# Varying an antibody Fv against a halobacterial ArsR-family regulator

This site asks a binder to handle two kinds of chemistry at once. Its helices expose tyrosine rings among polar and acidic side chains, while the neighbouring strands present arginines and backbone groups that need polar partners when buried. The target is an ArsR-family helix-turn-helix transcriptional regulator from Halobacteria, and the binder is an antibody Fv. Every structure and binding effect described here is a computational prediction, not a measurement.

Target sequence: MMSLIGDTKLNILLRLREEPTHGYELAQELNISSGYVYQHLDELQEEGMIAVEESESEGRQRTFYRLTENGEMLLEALGE

Starting design: VH: QITLKESGPTLVKPTQTLTLTCTFSGFSLDTPTVGVSWIRQPPGKALEWLALIRYNGSDDNNPSLKSRLTVTKDTSKNQVVLTMTNMDPVDTATYYCARLQADNEFDYWGQGTLVTVSS VL: DIQMTQSPSSLSTSVGDRVTITCRASQGIFKMLAWYQQKPGKAPKLLIYEASHLESGVASRFSGSGSGTDFTFTISSLQPEDVATYFCQQALGPPATFGQGTKLEIK

The two are predicted to dock like this:
């Protein structure tokens, strides 16, 4: 059941449920490469589970990711 | 204000080990997402990334030079040290240290130091 | 390693002209691309991050666009102080890799 969406995608969704953040933060918290994180972020966005927004961090505009309503529903369906 | 400065020898003989120190101010290497990287540029050529050390002590080295490079930090002294073994004339370059706020773009650079490797 | 190829390698044009420099990555890098300006004897200066975001204090005549493998850097109206070499850099992850540079001169 966990492998249905993969552990990395699940952990990304769980972290984004807490608050929106940028890809570098996800890579650091999940202890995976930035390339691997951005690959999964691109796929989750294509699937409609997350969305992008521009936000400011430390005086710099950055691309932030936010869990969508569909992403929340997916987590609930997985028993999260 | 954020500054970085490279220091060390400017002339090295082939086979010797190069040690360069980056001394910085205006930021702390204890801040999450922050790192310091070493980048070199041979005269008239492209920049080549060498190494990175992060706030949490993790590091990455250019795989083509991995066995020759060591990067360490002393956060209390605001210093990062690069050691590069077995220097060769092809290693002649200007060596920079640079800051990242995330792993991969360099927003502040030192002035650079030219290191010449010659017999 | 992700290889970055810039075009052209050099460019000579007039004050007020529009300048376009392109950068191609050997594999997809999303929008994780930076552009730098380097003047002779100086360190590179970050101009653009995430393909299109201007670094603080950078003039609005500079812009960037693109995603995936193909990226463009533009100076809308060339000024005398823009004479420099410009580099792209993939910012996706280590090892960081740079384009070979584009030397920009004024006729």
């Amino acid at each position: 059941m966990m492998s249905l969406i993969g552990d990395t995608k699940l952990n990304i969704l769980l972290r984004l449920r807490e608050e929106p953040t940028h890809g570098y933060e996800l890579a650091q918290e999940l202890n995976i490469s930035s390339g691997y994180v951005y690959q999964h972020l691109d796929e989750l966005q294509e699937e409609g589970m997350i969305a992008v927004e521009e936000s400011e961090s430390e005086g710099r505009q950055r691309t932030f990711y936010r869990l969508t309503e569909n992403g929340e529903m997916l987590l609930e369906a997985l028993g999260e | 204000q954020i500054t970085l400065k490279e220091s060390g020898p400017t002339l090295v003989k082939p086979t010797q080990t190069l040690t360069l120190t980056c001394t910085f101010s205006g930021f702390s290497l204890d801040t999450p997402t922050v790192g310091v990287s070493w980048i070199r540029q041979p005269p008239g050529k492209a920049l080549e990334w060498l190494a990175l050390i992060r706030y949490n002590g993790s590091d990455d080295n250019n795989p083509s030079l991995k066995s020759r490079l060591t990067v360490t930090k002393d956060t209390s002294k605001n210093q990062v040290v690069l050691t590069m073994t077995n220097m060769d004339p092809v290693d002649t370059a200007t060596y920079y240290c640079a800051r990242l706020q995330a792993d991969n773009e360099f927003d502040y650079w030192g002035q650079g130091t030219l290191v010449t490797v010659s017999s | 390693d992700i290889q970055m190829t810039q075009s052209p390698s050099s460019l000579s044009t007039s004050v007020g002209d529009r300048v376009t420099i392109t950068c191609r990555a050997s594999q997809g890098i999303f929008k994780m691309l930076a552009w730098y300006q380097q003047k002779p004897g100086k360190a590179p200066k970050l101009l653009i991050y995430e393909a299109s975001h201007l670094e603080s204090g950078v003039a609005s005549r500079f812009s960037g666009s693109g995603s995936g493998t193909d990226f463009t850097f533009t100076i809308s109206s060339l000024q005398p102080e823009d004479v420099a070499t410009y580099f792209c850099q993939q910012a996706l992850g280590p090892p960081a890799t740079f384009g070979q540079g584009t030397k920009l001169e004024i006729k």

The prefixes H: and L: mark the binder's heavy and light chains, each numbered sequentially; target residues have no prefix. Each mutant is made from and compared with the reference, the best design so far.

## H:tyrosine 55 to asparagine

This mutation brings a predicted gain. In CDR-H2, H:Tyr55 only grazes Gln28, whereas the shorter asparagine hydrogen-bonds to it, and neighbouring H:Arg54 adds a hydrogen bond to Tyr24. A small amide appears to suit this polar patch in the present setting. The mutant becomes the reference.

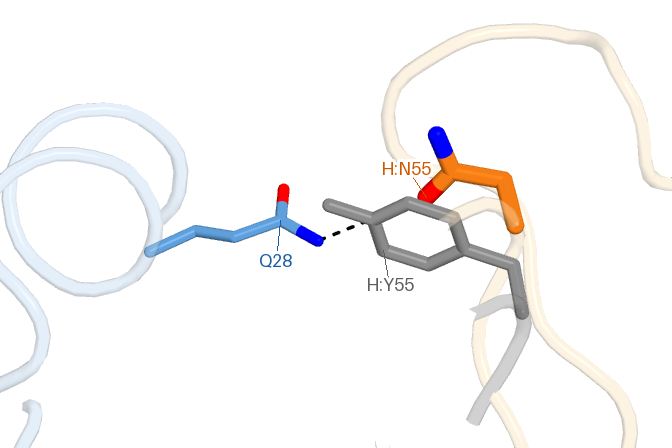
H:tyrosine 55 to asparagine beside Gln28, with the old side chain gray, the new one orange and the target blue. Only one of the repeated predictions is pictured each time, with dashes for its possible hydrogen bonds; only those that persist from model to model count as bonds in the text.

## H:threonine 33 to leucine, L:phenylalanine 30 to arginine, L:tyrosine 49 to asparagine

The triple mutant underperforms in silico. In the reference, H:Thr33 rests on Tyr24, and L:Phe30 of CDR-L1 covers Tyr38, Gln39 and Asp42. The framework residue L:Tyr49 lies against Arg60 and Gln61, hydrogen-bonding to the Gln61 backbone. The mutant has no reliable modelled placement, so the loss cannot be traced to one contact.

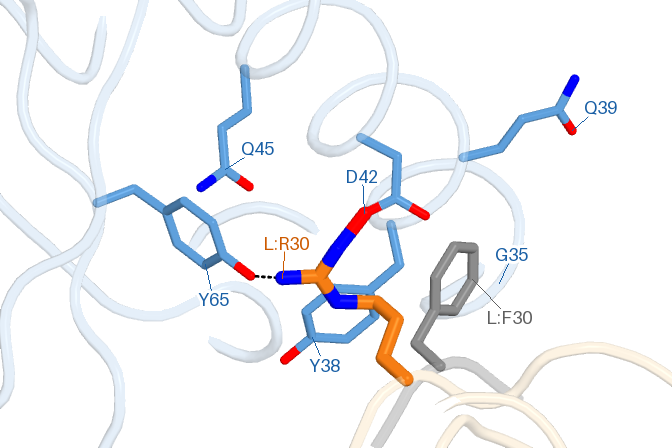
L:phenylalanine 30 to arginine, with Tyr38, Gln39 and Asp42.

## L:phenylalanine 30 to methionine, L:glutamate 55 to serine

Predicted affinity falls sharply. A flexible chain replaces the ring over Tyr38, and serine lacks the charge that lets L:Glu55 form a salt bridge with Arg60. Either could matter, but the mutant's geometry is too uncertain to tell.

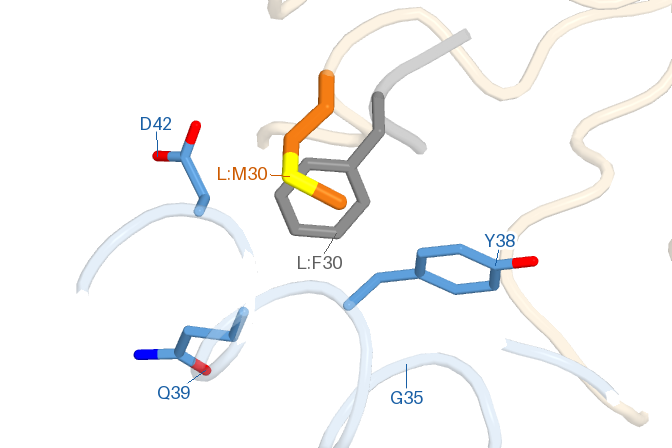
L:phenylalanine 30 to methionine, with Gly35, Tyr38, Gln39 and Asp42.

## L:leucine 92 to threonine

Predicted binding is essentially unchanged, and the reference stays. L:Leu92 in CDR-L3 touches Gly35 and Tyr38, while threonine keeps only Tyr38. Other contacts trade places: Arg62, for example, loses a salt bridge with H:Asp103 and gains one with L:Glu50. These exchanges may roughly cancel.

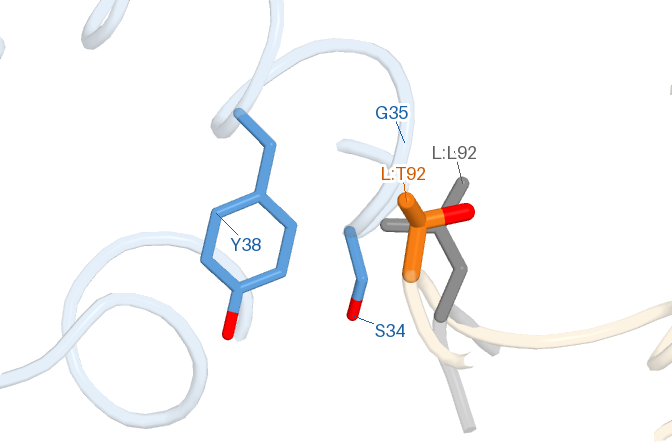
L:leucine 92 to threonine, with Ser34, Gly35 and Tyr38.

## H:alanine 102 to aspartate, L:phenylalanine 30 to isoleucine

By the model, this mutant is much less likely to bind. H:Ala102 in CDR-H3 sits loosely near His22, Tyr24 and Arg62. Aspartate may be costly to bury there, and branched isoleucine may cover the Tyr38 helix less well than a flat ring. No dependable structure separates these possibilities.

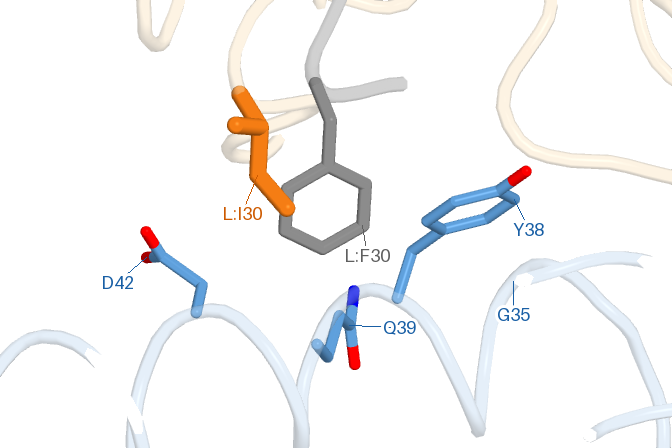
L:phenylalanine 30 to isoleucine, with Gly35, Tyr38, Gln39 and Asp42.

## L:tyrosine 49 to glutamate

This single mutation causes a large predicted loss and leaves the binding mode unresolved. An acid might seem a natural partner for Arg60, but tyrosine supplies a broad face against Arg60 and Gln61 and a hydrogen bond to the Gln61 backbone. Opposite charge apparently cannot replace that fit.

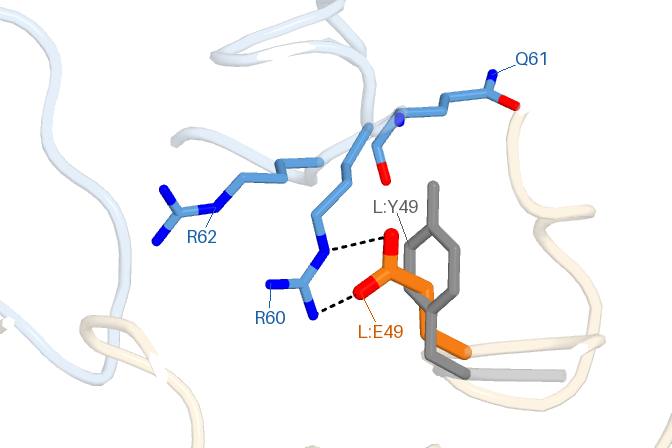
L:tyrosine 49 to glutamate, with Arg60, Gln61 and Arg62.

## H:glutamine 101 to aspartate, L:leucine 92 to tyrosine

Predicted affinity falls with this pair. H:Gln101 brushes Glu58, Arg60 and Arg62, whereas aspartate finds no lasting partner. L:Tyr92 trades Tyr38 for Tyr36, and its backbone hydrogen-bonds to Ser33 and Gly35. The binder shifts, losing the salt bridges from H:Asp103 and H:Glu105 to Arg62 and the packing of L:Tyr49 against Gln61. Those losses plausibly outweigh the new bonds.

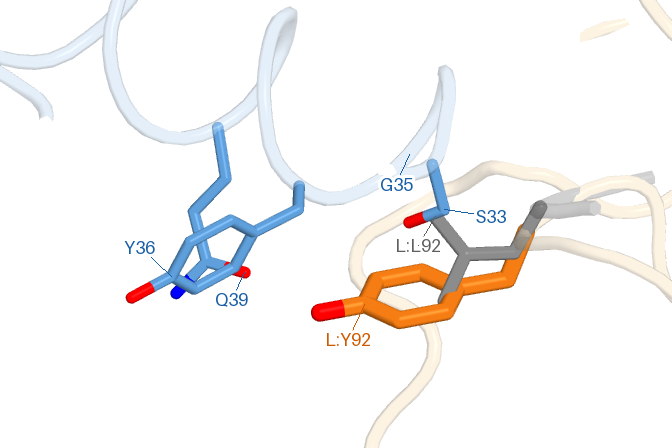
L:leucine 92 to tyrosine near Ser33, Gly35 and Tyr36, with the old binder laid onto the new pose.

## L:phenylalanine 30 to leucine, L:tyrosine 49 to arginine

The mutant underperforms badly in silico, with no trustworthy pose. Leucine keeps a hydrophobic group for Tyr38 but gives up the ring. Arginine removes the tyrosine lying against Arg60 and Gln61 and would put like charges close together, a possible further cost.

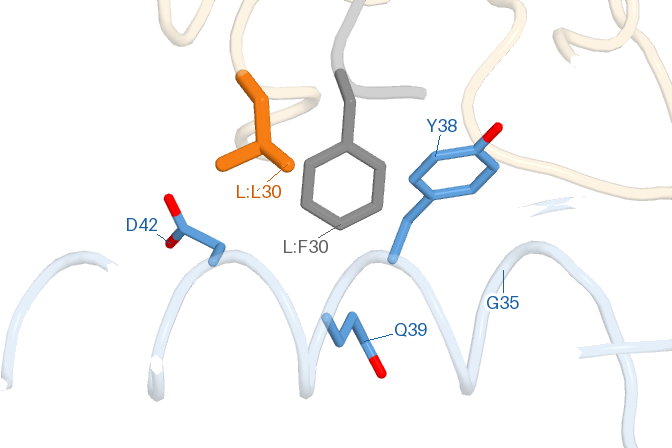
L:phenylalanine 30 to leucine, with Gly35, Tyr38, Gln39 and Asp42.

## H:glutamate 105 to tyrosine, L:phenylalanine 30 to lysine, L:histidine 53 to leucine

Together these give a large predicted loss. They remove an acid paired with Arg62, the ring over Tyr38, and a CDR-L2 histidine that hydrogen-bonds to Glu54 and touches Gln61. The complex is not confidently modelled, and each mutation's share is unknown.

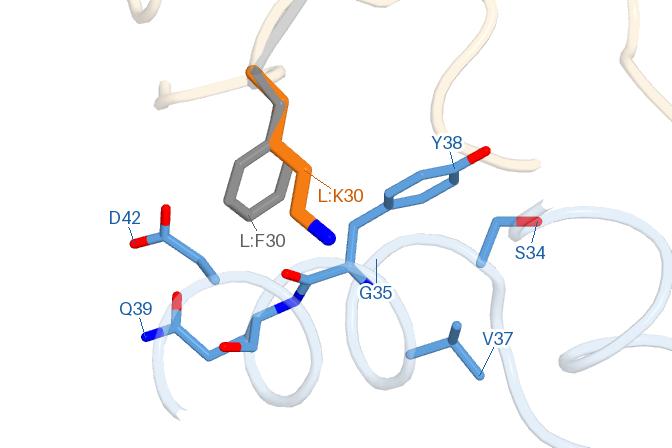
L:phenylalanine 30 to lysine near Tyr38, Gln39 and Asp42, with the mutant laid onto the reference pose.

## H:asparagine 104 to isoleucine, L:leucine 92 to threonine

Computed affinity drops steeply. Since L:Thr92 alone is about neutral, suspicion falls on H:Ile104 or the combination. H:Asn104 only skims Tyr24 and Ser34, and the mutant has no settled placement, so contacts do not explain the size of the loss. Asparagine may help shape CDR-H3.

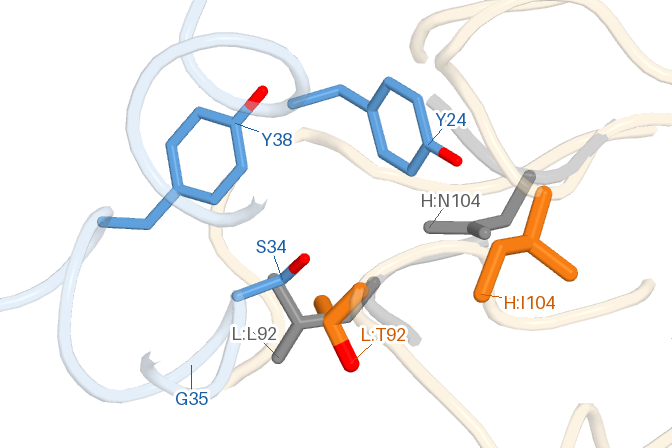
H:asparagine 104 to isoleucine and L:leucine 92 to threonine near Tyr24, Ser34 and Tyr38, laid onto the reference pose.

## H:alanine 102 to tryptophan, L:glycine 93 to aspartate

This pair outperforms the reference in silico. Where alanine hardly reaches the target, tryptophan spreads across His22, Glu25, Ser57, Arg62 and Phe64. L:Gly93 has no stable contact, but aspartate hydrogen-bonds to the backbone of Ser34 and Gly35. These begin a helix, where free backbone amides typically welcome a carboxylate. Either mutation could supply the gain, and both enter the new reference.

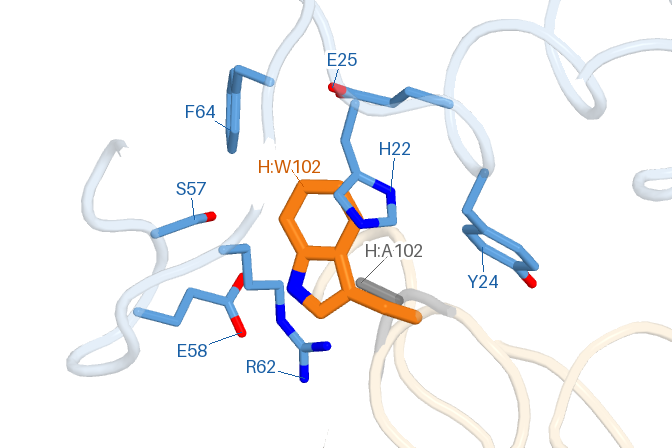
H:alanine 102 to tryptophan, with His22, Glu25, Ser57, Arg62 and Phe64.

## H:glutamine 101 to arginine, L:methionine 32 to serine

The result is a predicted loss. In this reference, H:Gln101 hydrogen-bonds to Glu58, Arg60 and, through its backbone, Arg62. Arginine instead presses a positive charge against Arg60. L:Ser32 exchanges methionine's contact with Tyr38 for a hydrogen bond to Tyr24, and the salt bridge from H:Glu105 to Arg62 disappears. Repulsion and lost contacts may both contribute.

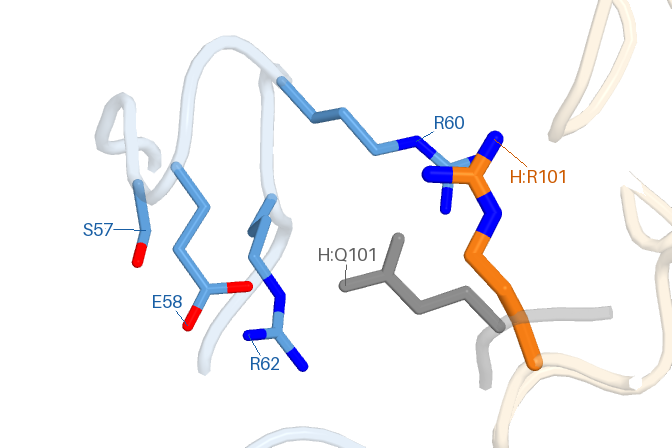
H:glutamine 101 to arginine, with Glu58, Arg60 and Arg62.

## L:glutamate 50 to lysine, L:histidine 53 to serine

The model finds this mutant less likely to bind. Lysine forms a salt bridge with Glu54 and still bonds to Thr63, but lacks glutamate's hydrogen bonds to His22 and the Thr63 backbone. Serine loses histidine's hold on Glu54 and Gln61. One new ion pair seems not to repay the lost network.

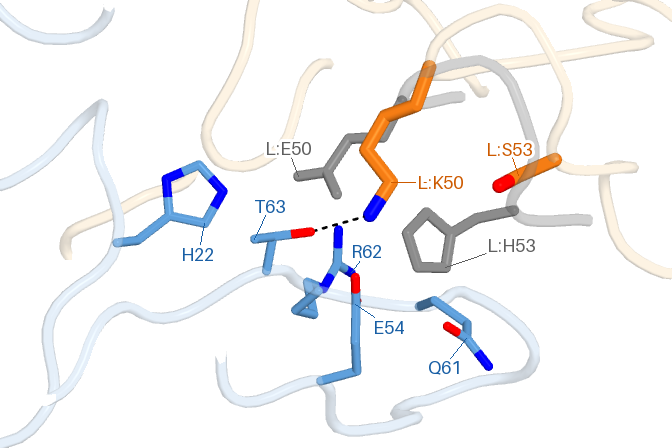
L:glutamate 50 to lysine and L:histidine 53 to serine, with His22, Glu54, Gln61 and Thr63.

## H:aspartate 103 to glycine, L:histidine 53 to tyrosine

Predicted affinity rises sharply. Tyrosine keeps histidine's hydrogen bond to Glu54, adds one to Thr63, and lies across Glu54, Gln61 and Arg62. H:Asp103 has only marginal contacts with His22, Tyr24 and Tyr38, and glycine just grazes Tyr24. Fuller coverage of the strands is the visible explanation, though removing a poorly paired charge may also help. Both mutations carry forward.

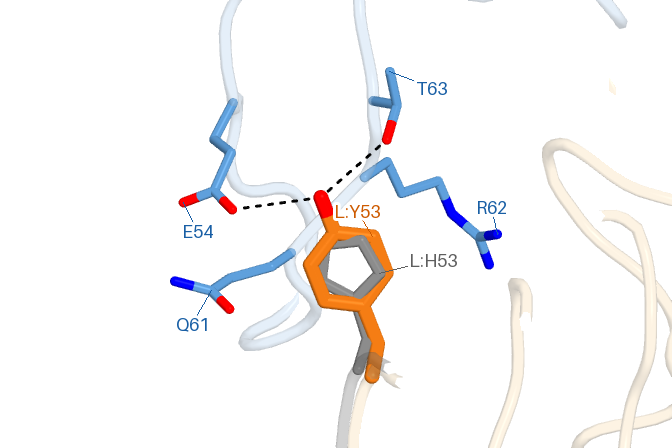
L:histidine 53 to tyrosine, with Glu54, Gln61, Arg62 and Thr63.

## L:tyrosine 49 to serine

Serine underperforms in silico. It retains a hydroxyl but scarcely reaches Arg60, and both the packing and the backbone hydrogen bond at Gln61 are gone. As with glutamate, the likely deficit is the ring's surface and reach.

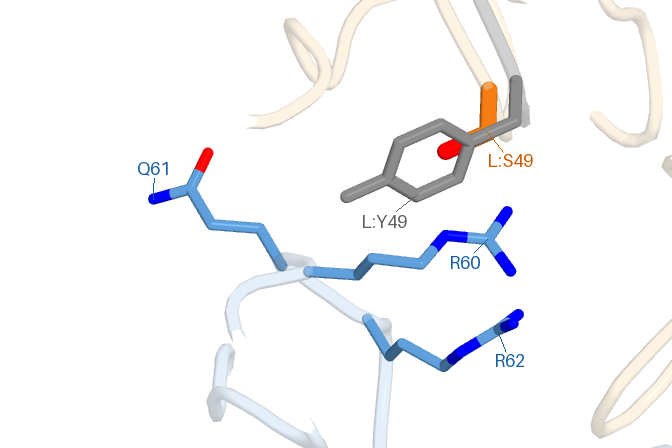
L:tyrosine 49 to serine, with Arg60, Gln61 and Arg62.

## L:aspartate 93 to glutamate

Predicted affinity holds about level, and aspartate stays. The longer acid keeps the hydrogen bond to the Gly35 backbone while giving up contacts with Ser33 and Ser34. A carboxylate at the helix start may matter more than its exact reach.

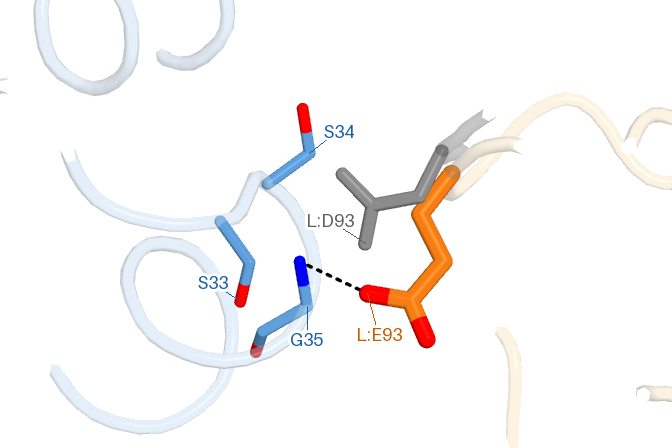
L:aspartate 93 to glutamate, with Ser33, Ser34 and Gly35.

## H:threonine 33 to phenylalanine, H:asparagine 55 to tyrosine, H:tryptophan 102 to glycine

This mutant is more likely to bind, by the model, and becomes the reference. In CDR-H1, threonine touches Tyr24 and Glu25, whereas phenylalanine extends along Glu25, Gln28 and Glu29. H:Tyr55 gives up asparagine's hydrogen bond to Gln28. H:Gly102 sheds tryptophan's broad packing, and its backbone bonds to Arg62 instead of His22.

Tyrosine trails asparagine in the earlier single comparison, so the other two mutations may be offsetting a cost, or the preference may depend on context. None can be credited alone.

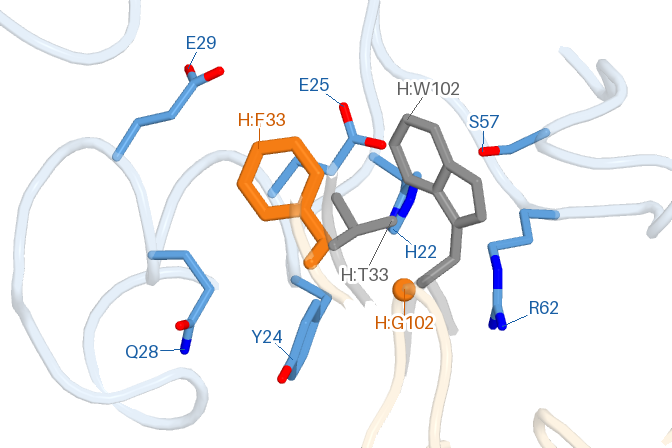
H:tryptophan 102 to glycine and H:threonine 33 to phenylalanine, with His22, Glu25, Gln28, Glu29 and Arg62.

## The best design and what this target wants

This last reference is the best of the series, with a confidently modelled interface and a large predicted gain over the start. It differs from the start at H:Phe33, H:Gly102, H:Gly103, L:Tyr53 and L:Asp93.

Final design: VH: QITLKESGPTLVKPTQTLTLTCTFSGFSLDTPFVGVSWIRQPPGKALEWLALIRYNGSDDNNPSLKSRLTVTKDTSKNQVVLTMTNMDPVDTATYYCARLQGGNEFDYWGQGTLVTVSS VL: DIQMTQSPSSLSTSVGDRVTITCRASQGIFKMLAWYQQKPGKAPKLLIYEASYLESGVASRFSGSGSGTDFTFTISSLQPEDVATYFCQQALDPPATFGQGTKLEIK

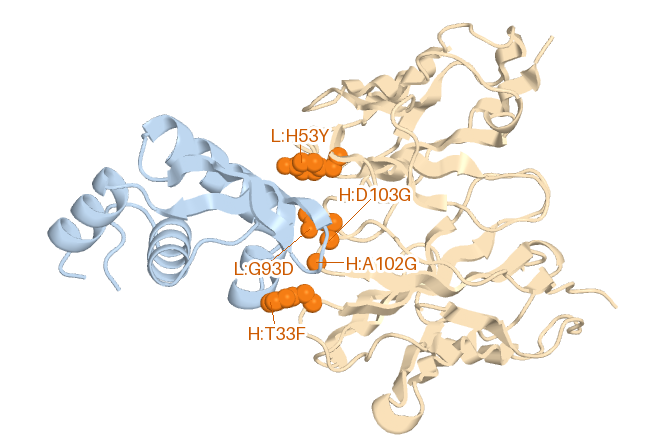
The final complex, with the target pale blue, the binder pale orange and side chains that differ from the start as orange spheres.

On the strands, the predictions favor aromatic side chains that also hydrogen-bond. L:Tyr49 has the clearest support, since both single replacements lower predicted affinity, while the evidence for L:Tyr53 comes from a paired change. Acids surround these rings: H:Asp107 and L:Glu55 pair with Arg60, and H:Glu105 and L:Glu50 with Arg62.

On the helices, the predictions favor hydrophobic cover, with L:Phe30, L:Met32 and L:Leu92 around Tyr38 and H:Phe33 along Glu25, Gln28 and Glu29. Every mutant lacking L:Phe30 underperforms in silico, although each carries other mutations. Threonine can stand in for L:Leu92, and either acid at L:93 suits the helix start.

In CDR-H3, the favored design keeps neutral, polar H:Gln101 and H:Asn104, and needs no bulk at H:102 or H:103. The predictions argue against trading the light-chain rings for charged or smaller residues and, more tentatively, against charge at H:101 or isoleucine at H:104. A new salt bridge or hydrogen bond is best judged alongside the contacts it displaces.